Q: The target is the polyketide cyclase / dehydrase and lipid transport protein from Geodermatophilus amargosae.

Target sequence: MVDAPVDDVWRVLGDFGAMPTCLTAVVDCRLEGGAVGRGPVGAVRAITVRSGAVVRERLLGHDEVRRSVRYEIVGANRFPVRSYRVQAGAWAVTSTGQTFVRLAVDFDADAADEPVAAEMITANYDVLLRDLAAHVTGTPARP

Starting nanobody, numbered sequentially along the chain: QVQLQESGGGLVQAGGSLRLSCAASGNVLSILETGWYRQAPGKEREFVAAIFKLGGLNYADSVKGRFTISRDNAKNTVYLQMNSLKPEDTAVYYCASDFERYWGQGTQVTVSS

Structure prediction before any mutation:
Amino acid sequence: MVDAPVDDVWRVLGDFGAMPTCLTAVVDCRLEGGAVGRGPVGAVRAITVRSGAVVRERLLGHDEVRRSVRYEIVGANRFPVRSYRVQAGAWAVTSTGQTFVRLAVDFDADAADEPVAAEMITANYDVLLRDLAAHVTGTPARP
Amino acid sequence: QVQLQESGGGLVQAGGSLRLSCAASGNVLSILETGWYRQAPGKEREFVAAIFKLGGLNYADSVKGRFTISRDNAKNTVYLQMNSLKPEDTAVYYCASDFERYWGQGTQVTVSS
């Protein structure tokens, strides 16, 4: 649950080219090929983290009505997976004025790697959600 | 809110061993992941190993079989046992937590031939 109105949360979550910059570990994010803003489907964002590594993600879908975005990692990644796709969405909680954010990850991995991949992915998105919540509320990120 | 302090670096002969420590303080119960990175002069910082809260382990290919990451939860300390050290392991070693969110200041490891 994020203590902010859904439109405020979605403005950040749905900004494909800018959203990663709200994360503490990210030092730069830009869309490849000169795309700007929320990006067209097929756009790739290049995310540079503090170590200097670059993670590239392709936009697969963007739905302003349902407040959802889908994307996949392309190229090298640190997870022991062959493929990795995310659907992120935001929903208003009318009774509280808060927002529920959900990230669903589909990945393909060797059976021996599935437990560690699931733990790595879950931990990664727990950190992401903490940083997103802090950013939209103006509160420093808390574990 | 998490502070990390590395220790255990030093000078060692090729083939030798060192154990690095990463002591965490502050909001340590919140830590989901602790990892080791290293940076040799003139090179980009590279991932070495990580340990996750539920026990998952991940190692870079260049160190598999030689390095072991472990954790002592009572001391809030993560260890990197480095065996069979090579001159190419010479670097400043950094610990980081929660996917590069918090960083220590680094400890120098020098492996002489």
């Amino acid at each position: 649950m994020v203590d902010a109105p859904v439109d405020d949360v979605w403005r950040v979550l749905g900004d494909f080219g800018a959203m990663p910059t709200c994360l503490t570990a990210v030092v730069d994010c830009r869309l490849e090929g000169g795309a700007v803003g929320r990006g067209p489907v097929g756009a790739v964002r290049a995310i540079t983290v503090r170590s200097g590594a670059v993670v590239r993600e392709r936009l697969l879908g963007h739905d302003e009505v349902r407040r959802s975005v889908r994307y996949e990692i392309v190229g090298a990644n640190r997870f022991p997976v062959r493929s990795y796709r995310v659907q992120a969405g935001a929903w208003a909680v009318t009774s509280t004025g808060q927002t529920f954010v959900r990230l669903a990850v589909d990945f393909d991995a060797d059976a021996a790697d599935e437990p560690v991949a699931a733990e790595m992915i879950t931990a990664n998105y727990d950190v992401l959600l903490r940083d997103l919540a802090a950013h939209v509320t103006g509160t420093p990120a808390r574990p | 809110q998490v502070q990390l302090q590395e220790s255990g670096g030093g000078l060692v002969q090729a083939g030798g061993s060192l154990r690095l420590s990463c002591a965490a303080s502050g909001n340590v119960l919140s830590i989901l992941e602790t990892g080791w990175y290293r940076q040799a002069p003139g090179k980009e910082r590279e991932f070495v190993a990580a340990i996750f809260k539920l026990g998952g382990l991940n190692y870079a290919d260049s160190v598999k079989g030689r390095f072991t990451i472990s954790r002592d939860n009572a001391k809030n300390t993560v260890y990197l046992q480095m065996n069979s050290l090579k001159p190419e392991d010479t670097a400043v070693y950094y610990c980081a937590s929660d996917f590069e969110r918090y960083w220590g200041q680094g400890t120098q490891v020098t492996v002489s031939s």

A: All structures and binding effects here are computed predictions, untested by experiment.

Q: What does F52Y do in the binder's CDR2?

A: Predicted affinity is about unchanged, so the starting design remains the incumbent. Either ring rests against target E119 and M120, and the added hydroxyl finds no hydrogen-bond partner on the target.

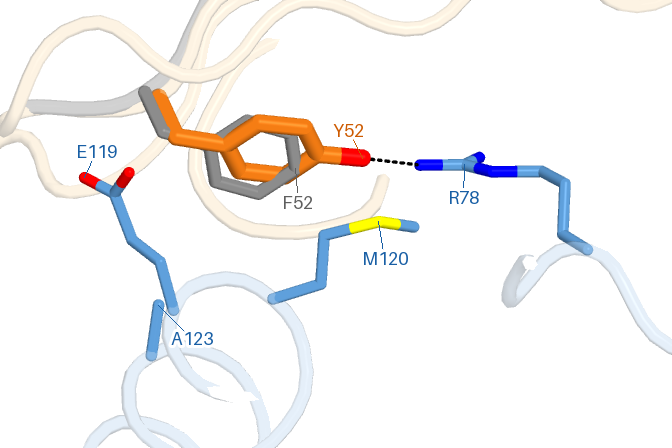
Binder mutation F52Y, with the old side chain gray, the new one orange, and target residues including E119 and M120 blue. Each close-up shows one of several predicted models, with close polar atoms joined by dashes; the discussion ignores those that don't recur across predictions.

Q: What about E100W in CDR3?

A: This mutant is predicted to bind far worse. The glutamate lies against target V49 and S51, hydrogen-bonding to the S51 side chain and the backbone of R50 and S51. With tryptophan, the binder has no reliable modeled position, probably because a bulky ring cannot replace those hydrogen-bond acceptors.

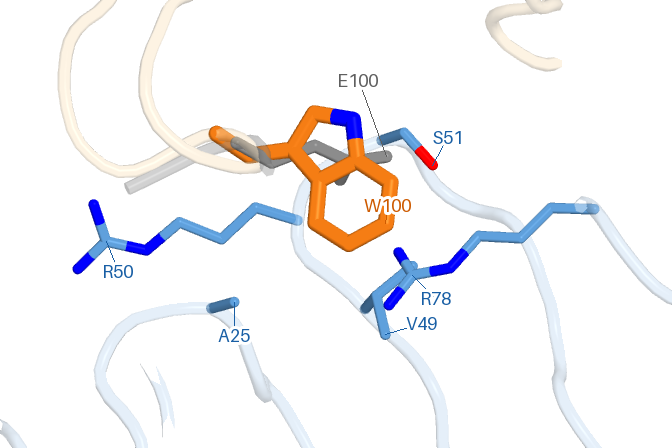
E100W with target V49, R50, S51 and R78.

Q: How do A50I and G55H fare together?

A: The calculation strongly disfavors them. Binder A50 only grazes target R78, as binder G55 does target E119, and the mutant's placement is uncertain. Larger side chains may not fit here, but neither mutation can be singled out.

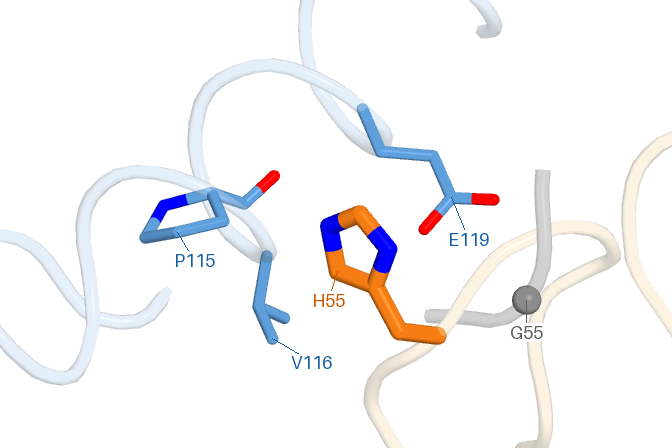
G55H with target P115, V116 and E119.

Q: And E100D with R101E?

A: Predicted affinity decreases sharply, and no dependable complex emerges. In the incumbent, binder R101 touches target T24 and forms a salt bridge with D131, which glutamate might repel. Aspartate at binder position 100 keeps the charge but may fall short of the target's R50 and S51. Either could be responsible.

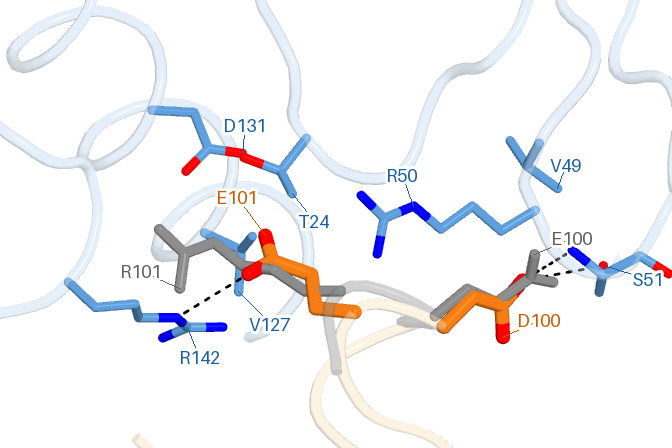
E100D and R101E with target T24, R50, S51 and D131.

Q: What happens with G55D and D98Q?

A: The pair is expected to hurt badly. Binder D98 sits against target V127 and forms a salt bridge with R130, which neutral glutamine cannot retain. G55D also puts an acid near target E119. Both explanations are inferences, since the mutant cannot be placed reliably.

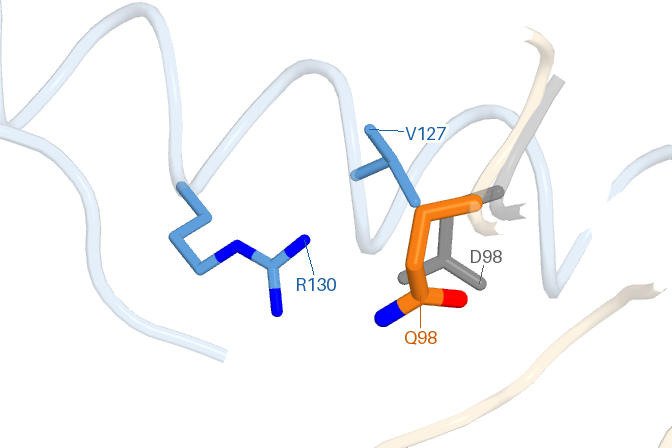
D98Q with target V127 and R130.

Q: What does R101H do alone?

A: It is about level by the score, and the incumbent stays. Histidine keeps the contact with target T24 and the backbone hydrogen bond to R50, while losing the salt bridge to D131 and a hydrogen bond to the A141 backbone. Those arginine interactions therefore seem to offer little net benefit.

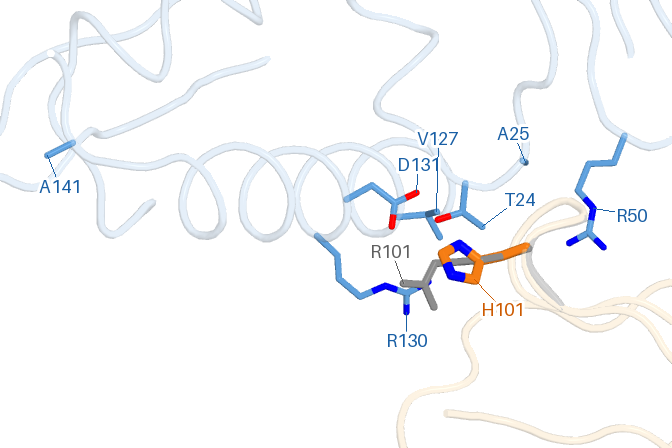
R101H with target T24, R50, D131 and A141.

Q: How about L32Q with L57T?

A: Predicted affinity increases, and this mutant becomes the incumbent. In CDR1, L32 lies against target A123 and R130, whereas Q32 meets A123 and V127. Binder position 57 only brushes target V116 either way. Elsewhere, hydrogen bonds appear between the binder's G55 backbone and target E119, and between binder N58 and the target's R78 backbone, while binder N27 loses target P143. Glutamine may suit this partly charged helix surface, but the two mutations' contributions cannot be separated.

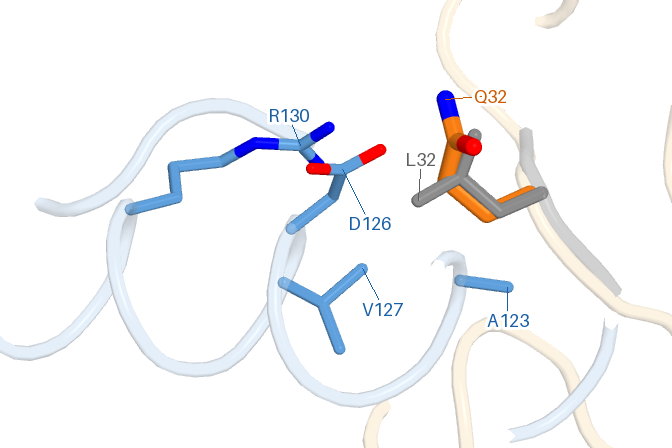
L32Q with target A123, D126, V127 and R130.

Q: What comes of S30K with D98H?

A: The mutant is far inferior by the score, and its binding geometry is unresolved. Histidine removes the negative charge that binder D98 offers target R130. Lysine adds a positive charge at binder position 30, which already skims that arginine. Either change could make R130 harder to accommodate.

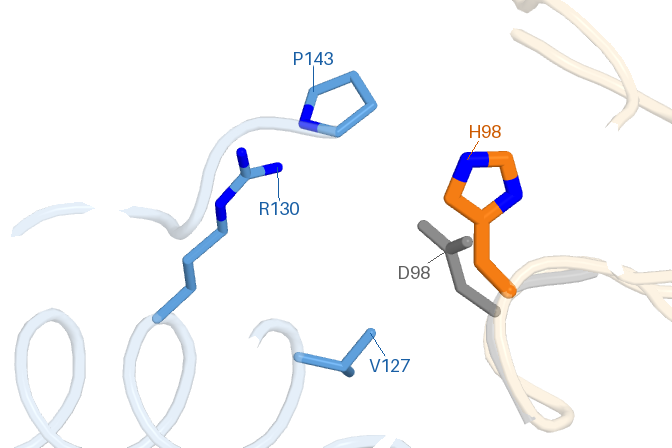
D98H with target V127, R130 and P143.

Q: And F52L?

A: It is predicted to bind better and is carried forward with Q32 and T57. In the incumbent, the phenylalanine touches target V116, E119 and M120. Leucine keeps the latter two, and binder F99 gains contact with M120. Since tyrosine makes little difference here, a smaller, nonaromatic hydrophobic side chain may let the binder settle better around that methionine.

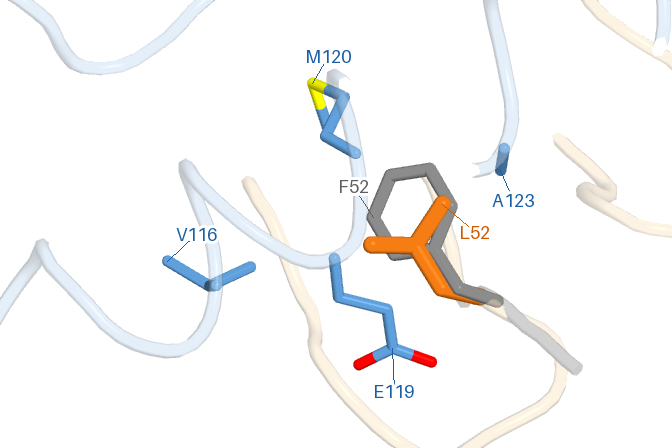
F52L with target V116, E119, M120 and A123.

Q: What is the effect of L54I with F99V?

A: Predicted affinity decreases greatly. Binder F99 nestles among target R78, M120, A123 and N124, while binder L54 contacts target E119 and hydrogen-bonds to it through its backbone. The mutant has no trustworthy bound structure. Valine may underfill the ring's space, or isoleucine's branching near the backbone may disturb CDR2.

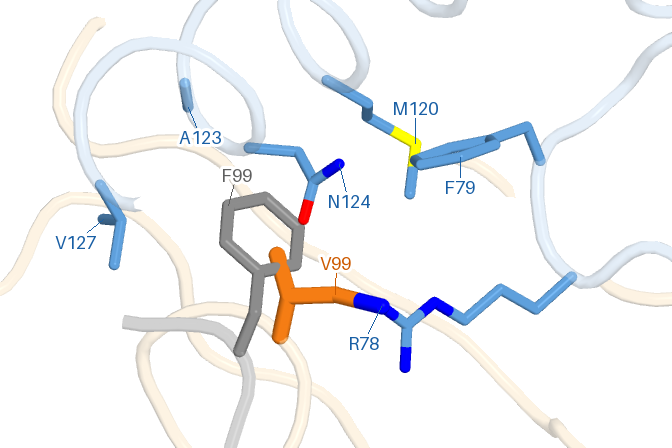
F99V with target R78, M120, A123 and N124.

Q: How do T57N and E100L compare with the incumbent?

A: Together they are strongly disfavored by the calculation. Binder L100 still rests against target V49 and S51, but the glutamate's hydrogen bonds to R50 and S51 are gone. Binder position 57 remains in marginal contact with target V116. Binder Y37 also loses target S51, and binder N58 its bond to target R78. This suggests that position 100 needs polar bonding, although T57N may contribute.

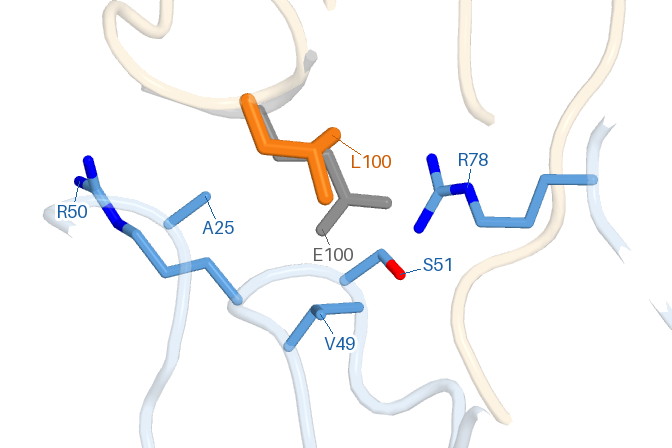
E100L with target V49, R50, S51 and R78.

Q: What about G55T with F99I?

A: This mutant is predicted to bind much worse, with no convincing docked arrangement. Isoleucine is hydrophobic but lacks the flat face that binder F99 presents to target M120, A123 and N124. Threonine may instead strain the binder's loop beside target E119, so the cause remains ambiguous.

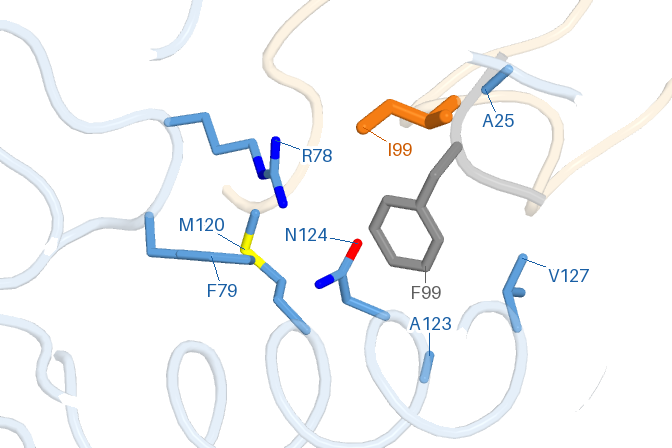
F99I with target R78, M120, A123 and N124.

Q: What does D98L do by itself?

A: It is expected to hurt severely, and the binder's position becomes uncertain. Leucine could in principle keep the aspartate's contact with target V127, but not its salt bridge to R130. This single mutation isolates the importance of binder D98, most likely through its charge.

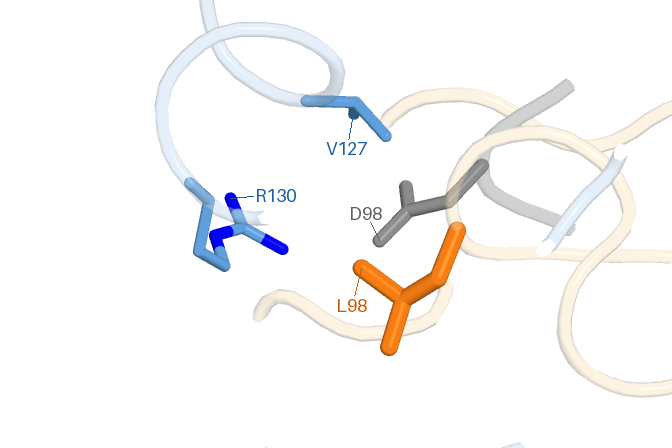
D98L laid onto the earlier design's pose, with target V127 and R130.

Q: And R101K with Y102R?

A: The calculation has no real preference, so the incumbent stands. Lysine preserves the arginine's links to target T24, R50 and D131 without its close approach to R130. Binder Y102 touches target P143, whereas R102 finds no consistent partner. The mutations may each be neutral or may offset one another.

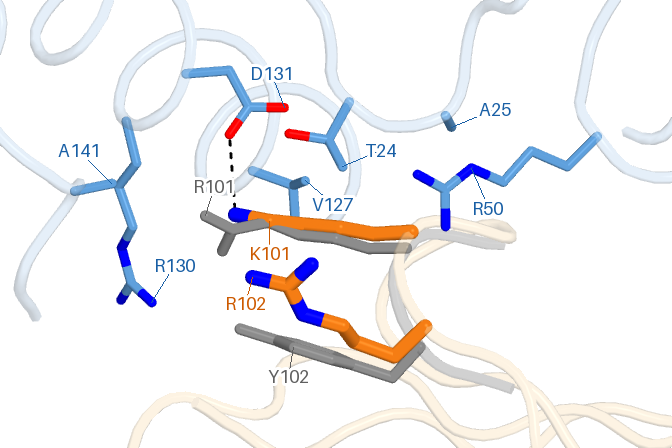
R101K and Y102R with target T24, R50, R130 and D131.

Q: How does L52R fare?

A: Predicted affinity decreases steeply. The leucine lies against target E119 and M120, and arginine yields no credible complex despite the nearby acid. Phenylalanine, tyrosine and leucine are all accommodated, so this position probably needs a largely nonpolar surface.

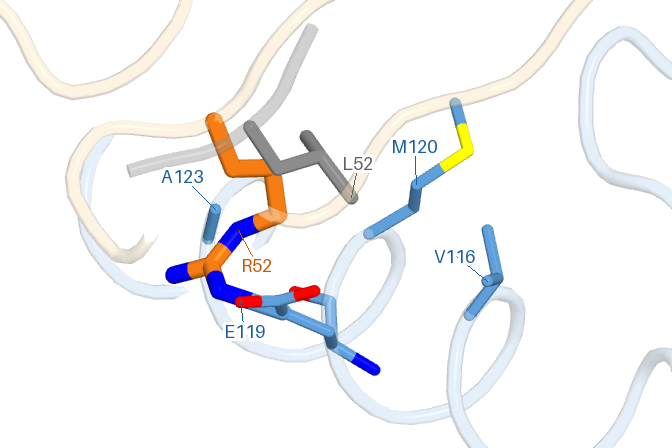
L52R with target V116, E119, M120 and A123.

Q: What happens with R101S?

A: It is favored by the calculation and becomes the incumbent. Serine keeps the contact with target T24 and the backbone hydrogen bond to R50. It gives up the salt bridge to target D131 but also removes a positive charge close to R130. Relief of repulsion may help, yet histidine, and lysine alongside Y102R, avoid that close charge without a gain. Small size may matter too, and the contacts do not fully explain the result.

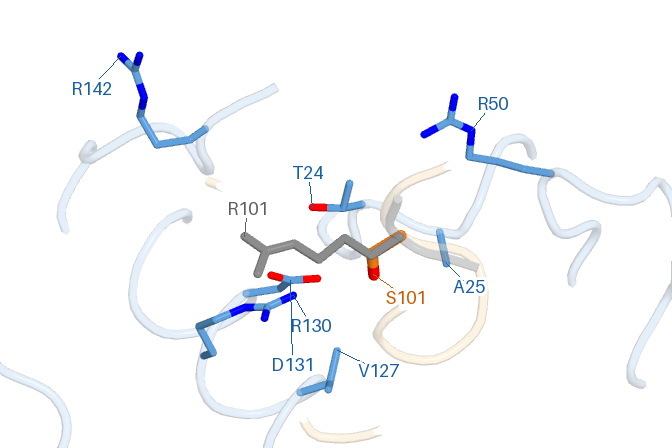
R101S with target T24, R50, R130 and D131.

Q: Which design is best overall?

A: The one carrying L32Q, F52L, L57T and R101S, which is predicted to bind far better than the start.

Its sequence is: QVQLQESGGGLVQAGGSLRLSCAASGNVLSIQETGWYRQAPGKEREFVAAILKLGGTNYADSVKGRFTISRDNAKNTVYLQMNSLKPEDTAVYYCASDFESYWGQGTQVTVSS

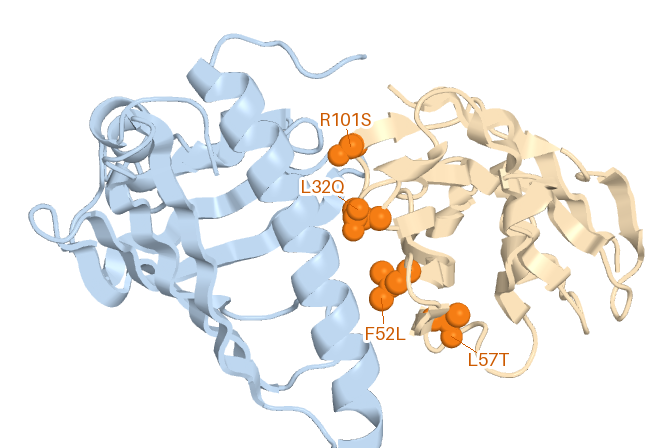
The whole final complex, with the target pale blue, the binder pale orange, and the side chains changed by L32Q, F52L, L57T and R101S as orange spheres.

Q: What does this target want from a binder?

A: The predictions favor a CDR3 that keeps an acid, an aromatic ring and another acid in a row. Binder D98 pairs with target R130, binder F99 covers target M120, A123 and N124, and binder E100 hydrogen-bonds to the target loop at R50 and S51. Single mutations support both acids, while the case for the ring rests on its contacts and on double mutants. In the final model, target R78 also forms salt bridges with binder E33 and E100 and a hydrogen bond with binder Y37.

In CDR2, they favor leucine at position 52 against target E119 and M120, with the backbone of binder L54, G55 and G56 bonding to E119. Serine is preferred among the residues tried at binder position 101, and Q32 and T57 are favored as a pair.

The predictions argue against replacing either CDR3 acid with a hydrophobic residue or putting arginine at binder position 52. With less certainty, they also disfavor shrinking binder F99 or giving binder G55 a side chain.